# Side chain by side chain: a nanobody against an ABM domain protein

The target is an ABM domain-containing protein: MSNNTLSIIAVLKAKTGQRDNLKSALQALIVPTRKEDGCLDYALFQLQETPDVFYVRESWKGQEALDAHIALPHFQAFVEQMDSLLAEPLQLIRLTAVEP

The starting binder is a 121-residue nanobody: QVQLVESGGGLVQAGGSLRLSCAASGFTILILDMGWYRQAPGKQRELVAAIVLGVSTKYADFVKGRFTISRGNAKNTVYLQMNSLSVEDTAVYYCATATRYRVGTLEMDYWGQGTQVTVSS

This is the structural model for those sequences.
Amino acid sequence: MSNNTLSIIAVLKAKTGQRDNLKSALQALIVPTRKEDGCLDYALFQLQETPDVFYVRESWKGQEALDAHIALPHFQAFVEQMDSLLAEPLQLIRLTAVEP
Amino acid sequence: QVQLVESGGGLVQAGGSLRLSCAASGFTILILDMGWYRQAPGKQRELVAAIVLGVSTKYADFVKGRFTISRGNAKNTVYLQMNSLSVEDTAVYYCATATRYRVGTLEMDYWGQGTQVTVSS
């Protein structure tokens, strides 16, 4: 259908002692992000064996939709917290959907 | 394999214009920051302009108003439109990208080989 769909996984690792704070900060993004016109999928996961690590599964209508998301106040509020919460810099892993 | 390919450099008269292009390929992680740096003989490499998180532009004080950074949609391509060039703009211009973002820090992970811009009077 759309070759412009942007599928990504964000990988976020909490600093020691910041796991619950990172979880709360990421939880606060879910509802506002899902309301964005360009958001097709947005789901938060915590890894079972390494619970300081979180994955966000995201799909966007295109790069412009992700750019709009990044500019919005709810994401910028998270940006302000990243230095205190994250053990590693933010990275977004790009995915290609594999169809049946 | 990651590649950054610059083009558009050359010789231009003072007051003239050039447009630099940089195409990034081979990245499996999203590029979050893209930018241009320059290095004149005997000087340290310095930021010219950057796009941060794909949405925020930064310009060095010395180039504000004369140069414009922009991004190609759908492609990992960044442009630098340079107008009103002067002899002081003579330098090698480097494309640079980062796939990692940290607040308050613009640290580039990948660098092109550079393109020469020479401004004559």
């Amino acid at each position: 259908m759309s070759n412009n769909t942007l599928s990504i996984i964000a990988v976020l690792k909490a600093k020691t002692g910041q796991r619950d704070n990172l979880k709360s900060a990421l939880q606060a993004l879910i509802v506002p992000t899902r309301k964005e016109d360009g958001c097709l999928d947005y789901a938060l996961f915590q890894l079972q064996e390494t619970p300081d690590v979180f994955y966000v599964r995201e799909s966007w209508k295109g790069q412009e939709a992700l750019d709009a998301h990044i500019a919005l106040p709810h994401f910028q509020a998270f940006v302000e917290q990243m230095d205190s919460l994250l053990a590693e810099p933010l990275q977004l892993i790009r995915l290609t959907a594999v169809e049946p | 394999q990651v590649q950054l390919v610059e083009s558009g450099g050359g010789l231009v008269q003072a007051g003239g214009s050039l447009r630099l292009s940089c195409a990034a390929s081979g990245f499996t992680i999203l590029i979050l920051d893209m930018g241009w740096y320059r290095q004149a003989p005997g000087k340290q490499r310095e930021l010219v302009a950057a796009i941060v998180l794909g949405v925020s532009t930064k310009y060095a004080d010395f180039v504000k108003g004369r140069f414009t950074i922009s991004r190609g949609n759908a492609k990992n391509t960044v442009y630098l439109q340079m107008n009103s060039l002067s002899v002081e703009d003579t330098a090698v211009y480097y494309c640079a990208t980062a796939t990692r973002y940290r607040v308050g820090t613009l640290e580039m992970d990948y660098w092109g080989q550079g393109t020469q811009v020479t401004v004559s009077s």

The target site combines helix residues (Q63, L66, D67, I70, A71, F75, V79, E80, M82, D83), strand residues L6 and I8, and a loop running from P89 to R94.

All structures and outcomes here are computed, with no experimental confirmation. Numbering is sequential along each chain, and every replacement is in one of the nanobody's binding loops, CDR1 to CDR3. Each variant builds on the current lead, initially the starting design.

## 1. V55I

Binder V55, in CDR2, has no assignable contacts because the starting design cannot be placed reliably on the target. Does V55I compromise predicted binding?

Result: Yes, it does. The variant has no reliable placement either, so contacts cannot explain the drop.

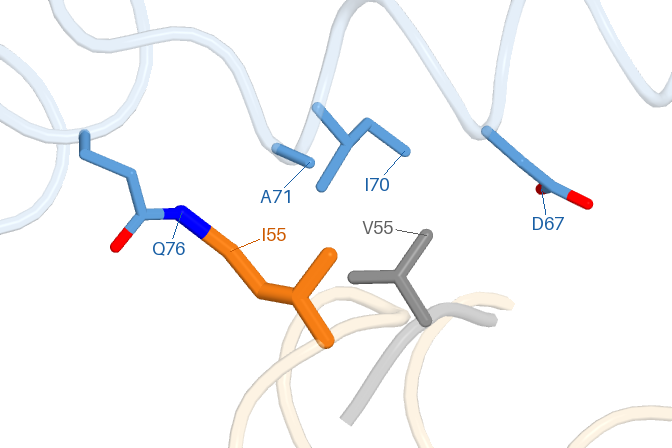
V55I near target D67, I70, A71 and Q76, with the old side chain gray, the new one orange and target residues blue. Only one of the repeated predictions is pictured each time, with dashes for its possible hydrogen bonds; the text counts only contacts that most of the models share.

## 2. I29Y

Binder I29, in CDR1, likewise has no assignable contacts. Is I29Y predicted to bind more poorly than the current lead?

Result: No, it is predicted to bind far more strongly and becomes the lead. A defined complex emerges, with Y29 against target Q91 and I93. The flat ring probably suits this loop better than branched isoleucine.

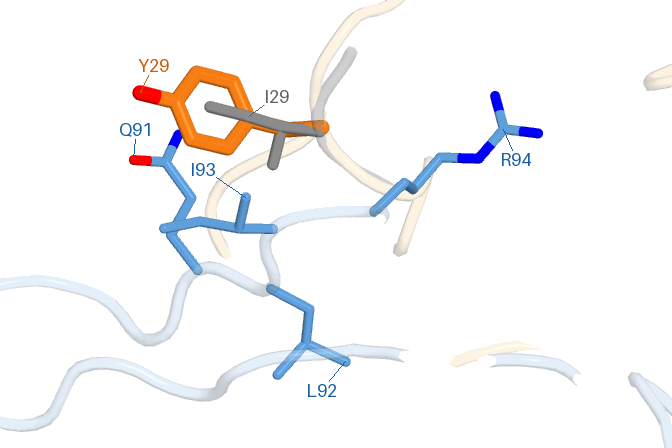
I29Y beside target Q91, L92, I93 and R94.

## 3. L30W/L32V

In CDR1, L30 and L32 both touch target L92, and L30 shares a backbone hydrogen bond with it. Is L30W/L32V expected to hold on as well as the lead?

Result: No, far less well. The binder loses its defined position. Tryptophan may crowd the interface or valine leave a gap, but their effects cannot be separated.

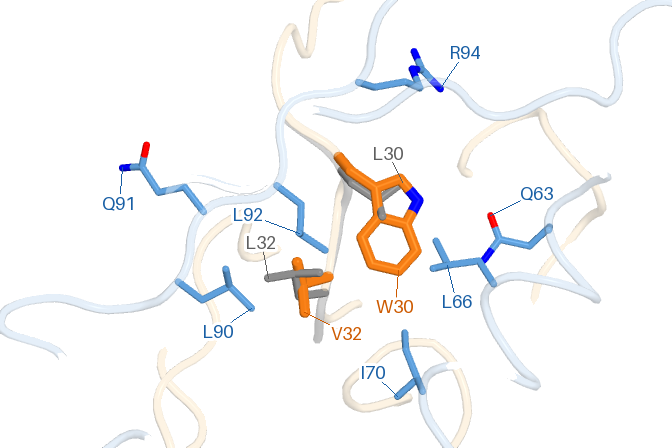
L30W/L32V with target residues including L66, I70, L90 and L92.

## 4. L30K

Binder L30 rests against target L92. Does L30K outperform the current lead in modelled binding?

Result: No, it underperforms badly. No dependable complex forms, plausibly because burying a charge beside a hydrophobic leucine is costly.

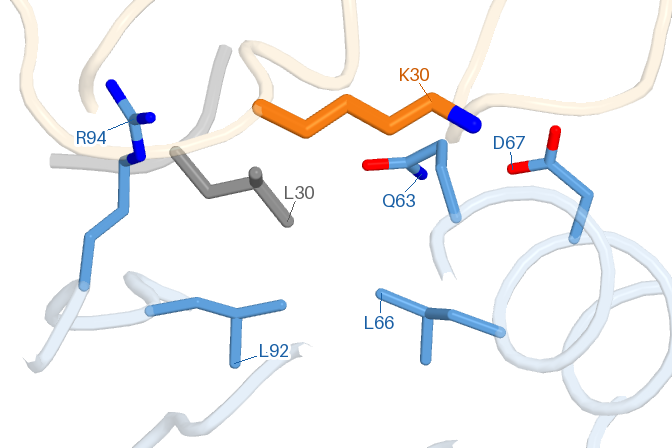
L30K, laid onto the earlier design's pose, near target Q63, L66, D67, L92 and R94.

## 5. R100N

R100, in CDR3, lies against target P89 and Q91. Were the binder to carry R100N, how would it fare?

Result: It is predicted to fare far worse. Its placement becomes uncertain, perhaps because short asparagine cannot cover the surface that arginine reaches.

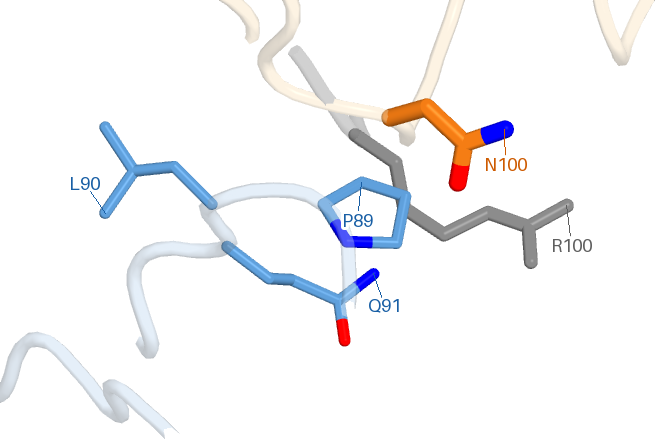
R100N, laid onto the earlier design's pose, near target P89, L90 and Q91.

## 6. L32Y

Binder L32 contacts target L92. If L32Y were the only difference from the current lead, would predicted binding remain the same?

Result: No, it would fall sharply. The complex is no longer well defined, suggesting that a larger ring with a polar tip fits poorly here.

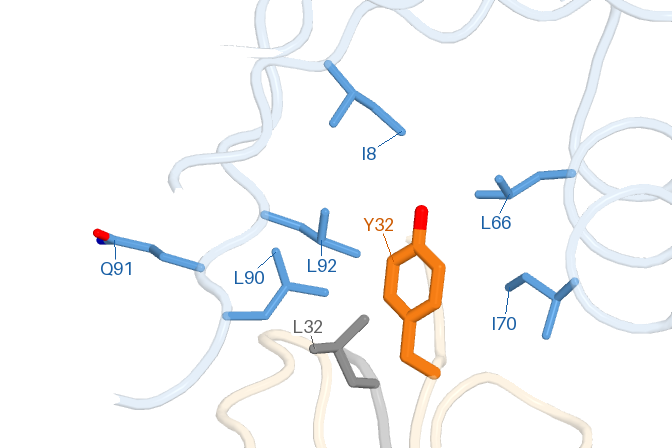
L32Y with target residues including I8, L66, I70, L90 and L92.

## 7. T99V

T99, in CDR3, hydrogen-bonds to target Q91. Does T99V compromise predicted binding?

Result: No, it roughly matches the lead, which stays unchanged. Valine lacks the hydroxyl and only grazes target L90 and Q91, while binder F27 gains a backbone hydrogen bond to target R94. That gain, or valine's threonine-like shape, may cushion the loss.

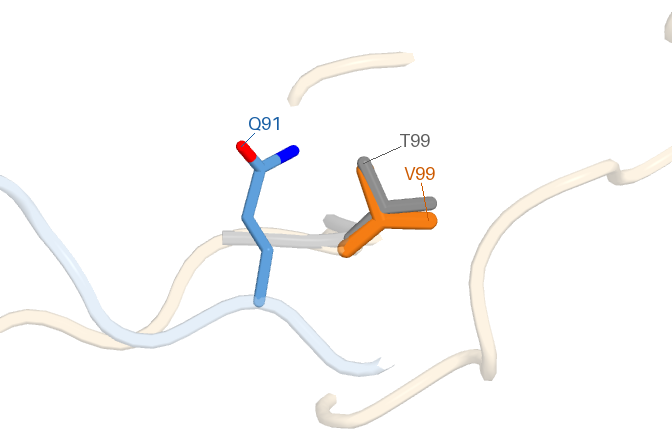
T99V beside target Q91.

## 8. A98G/T99V

In CDR3, A98 has no steady target contact, while T99 bonds to target Q91. Is A98G/T99V predicted to bind more poorly than the current lead?

Result: Yes, it is. V99 again only brushes target L90 and Q91, and binder Y101 loses its packing with target V79 and M82. Since T99V alone is neutral, glycine is the likely cause, perhaps by loosening the loop's base.

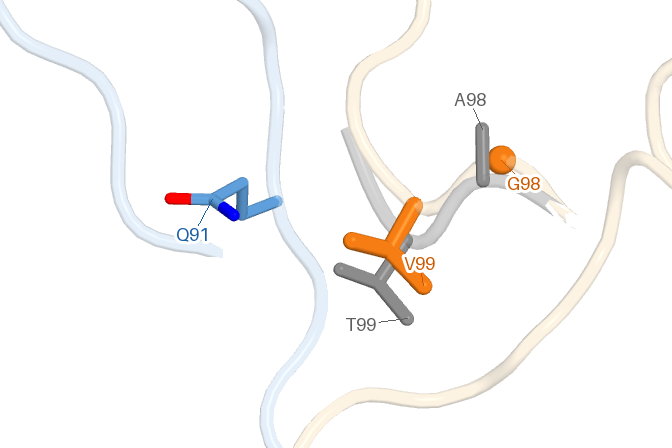
A98G/T99V near target Q91.

## 9. R100M/R102M

Both of these CDR3 arginines touch target P89, and R100 also reaches target Q91. Is R100M/R102M expected to hold on as well as the lead?

Result: No, far less well. The binder has no convincing placement. Methionine is long but uncharged, so arginine's charged tip may matter at one or both positions.

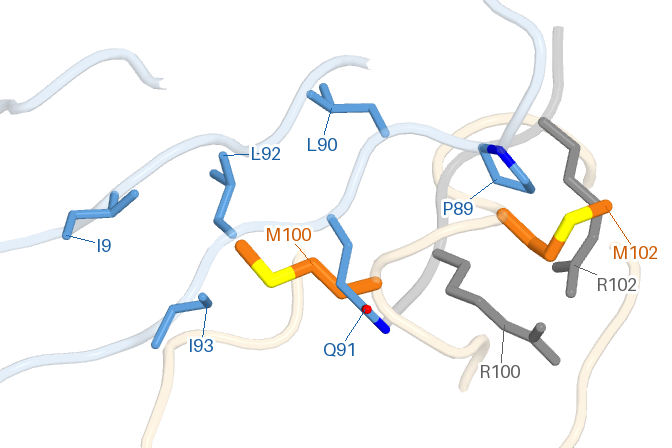
R100M/R102M, laid onto the earlier design's pose, near target I9 and P89 through I93.

## 10. Y29I/V55L

Binder Y29 meets target Q91 and I93, while binder V55 meets target D67 and I70. Does Y29I/V55L outperform the current lead in modelled binding?

Result: No, it falls far short. The defined complex disappears. Undoing I29Y could explain that by itself, leaving the effect of V55L unknown.

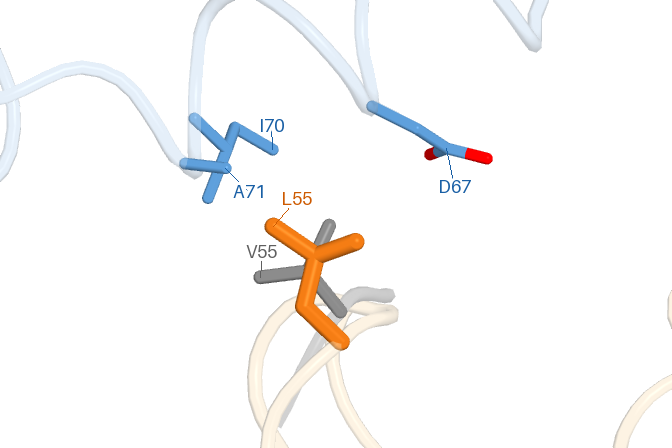
V55L near target D67, I70 and A71.

## 11. F27L

F27, in CDR1, makes no consistent target contact in the current lead. How would a binder carrying F27L fare?

Result: It is predicted to be about on par, and is not carried forward. L27 hydrogen-bonds to target R94 through its backbone, which suggests the ring is dispensable.

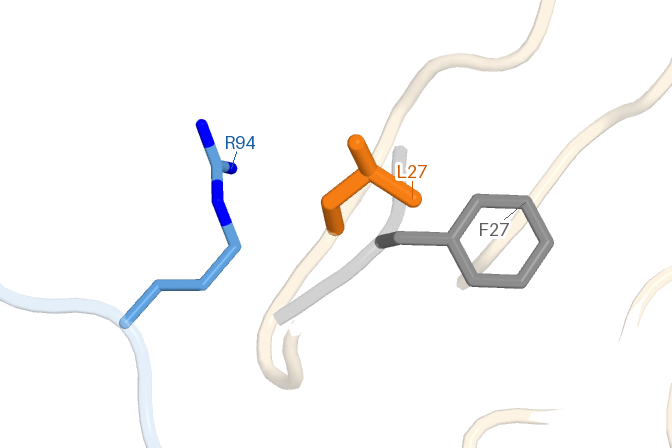
F27L beside target R94.

## 12. V103R

V103, in CDR3, sits against target M82 and D83. With V103R as the only difference, would predicted binding remain the same?

Result: No, it would increase, and this variant becomes the lead. R103 lies along target V79 and E80 instead, forming a salt bridge with E80. Pairing with that acidic helix residue probably explains the gain.

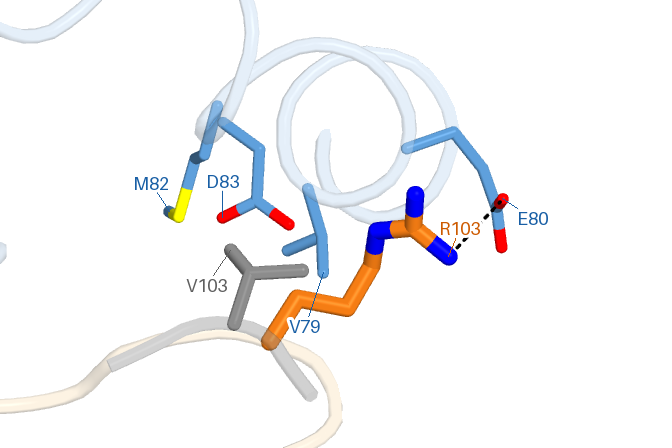
V103R near target V79, E80, M82 and D83.

## 13. I31L

I31, in CDR1, has no lasting contact with the target. Does I31L compromise predicted binding?

Result: Yes, it does. L31 has no lasting contact either, so the interface offers no explanation. An effect on loop shape is possible.

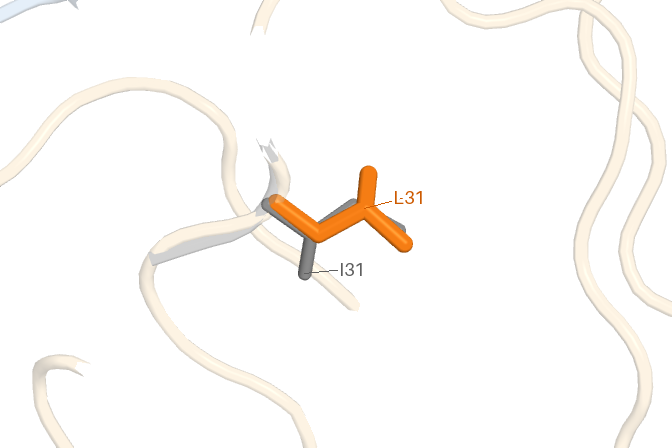
I31L, with no target residue close enough to draw.

## 14. L30I/G54L

Binder L30 now touches target L92 and R94, while G54, in CDR2, has no steady partner. Is L30I/G54L predicted to bind more poorly than the current lead?

Result: No, it is predicted to bind far more strongly and takes the lead. I30 keeps those contacts and the backbone bond to L92, and adds target L6 and I8. L54 reaches target L66, and binder L53 gains target V79. Broader hydrophobic packing is the likely reason, though neither replacement can be credited alone.

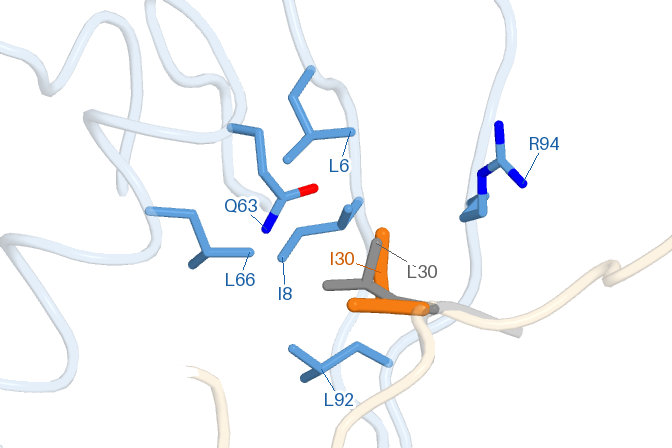
L30I among target L6, I8, Q63, L66, L92 and R94.

## 15. T99H

Binder T99 still hydrogen-bonds to target Q91. Is T99H expected to hold on as well as the lead?

Result: No, far less well. H99 merely skims target P89, and binder Y29 loses its packing with target Q91, L92 and I93. Because valine is tolerated in an earlier lead, histidine's bulk seems a likelier problem than the missing bond.

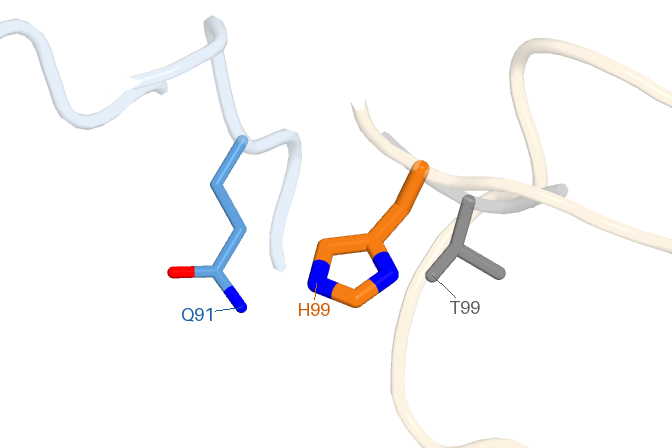
T99H beside target Q91.

## 16. F27E/Y29H

The backbone of binder F27 now bonds to target R94, and binder Y29 covers target Q91, L92 and I93. Does F27E/Y29H outperform the current lead in modelled binding?

Result: No, it is about level, and the lead stands. E27 packs against R94 with a salt bridge and H29 keeps tyrosine's contacts, but binder T99 loses its bond to Q91. The gains and losses may cancel.

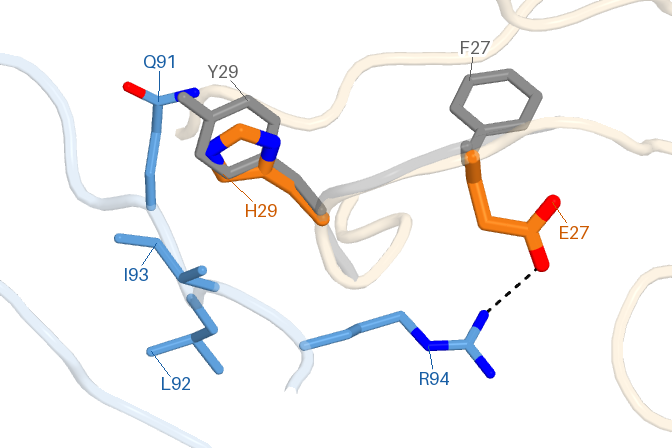
F27E/Y29H beside target Q91, L92, I93 and R94.

## 17. L32R/Y101F

Binder L32 touches target L90 and L92. Y101, in CDR3, rests on target V79 and M82 and shares a backbone hydrogen bond with L90. With L32R/Y101F, would predicted binding remain the same?

Result: No, it would drop steeply. The binder can no longer be placed reliably. A charge between leucines is a plausible cause, but the lost tyrosine hydroxyl may also matter.

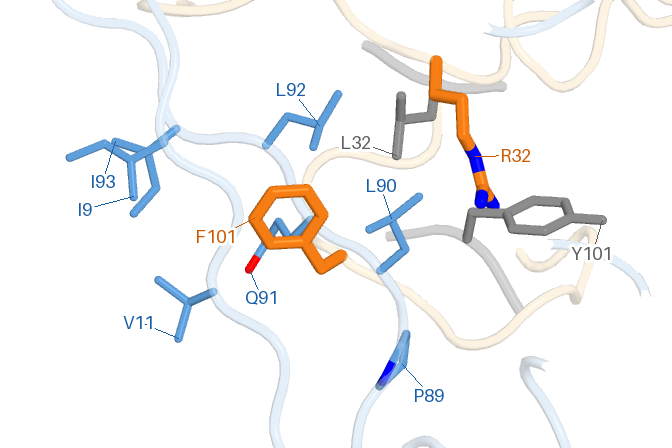
L32R/Y101F, laid onto the earlier design's pose, near target I9, V11 and P89 through I93.

## What this target wants

The best design carries I29Y/L30I/G54L/V103R and ranks far above the start, with a confidently predicted interface: QVQLVESGGGLVQAGGSLRLSCAASGFTYIILDMGWYRQAPGKQRELVAAIVLLVSTKYADFVKGRFTISRGNAKNTVYLQMNSLSVEDTAVYYCATATRYRRGTLEMDYWGQGTQVTVSS

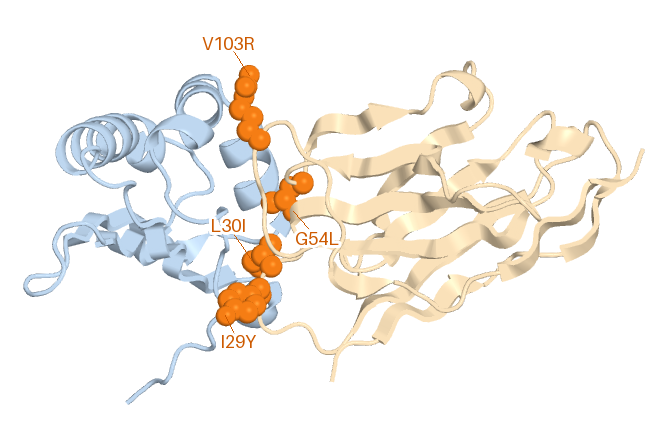
The final complex, with the target pale blue, the binder pale orange and side chains that differ from the start as orange spheres.

The predictions favor a binder that grips the target's P89 to R94 loop. Binder T28, I30 and Y101 pair backbone to backbone with target R94, L92 and L90, respectively. Around them, the favored binder residues are a ring at 29, leucine at 32, a small branched side chain at 99 and arginine at 100. Binder R102 also covers target P89, while position 27 tolerates variety.

Beside that loop, the predictions favor hydrophobic coverage. Binder I30 and L54, tested together, reach the target's strand residues and L66, while binder L53, V55 and Y101 rest on the helices. Arginines suit the acidic spots, with binder R103 beside target E80 and framework R71 forming a salt bridge with target D67.

They argue against bulky rings or positive charges at binder positions 30 and 32, glycine at 98, and removing both arginines at 100 and 102, although much of that evidence comes from paired replacements. T99H, R100N and even the conservative I31L and V55I are each disfavored on their own.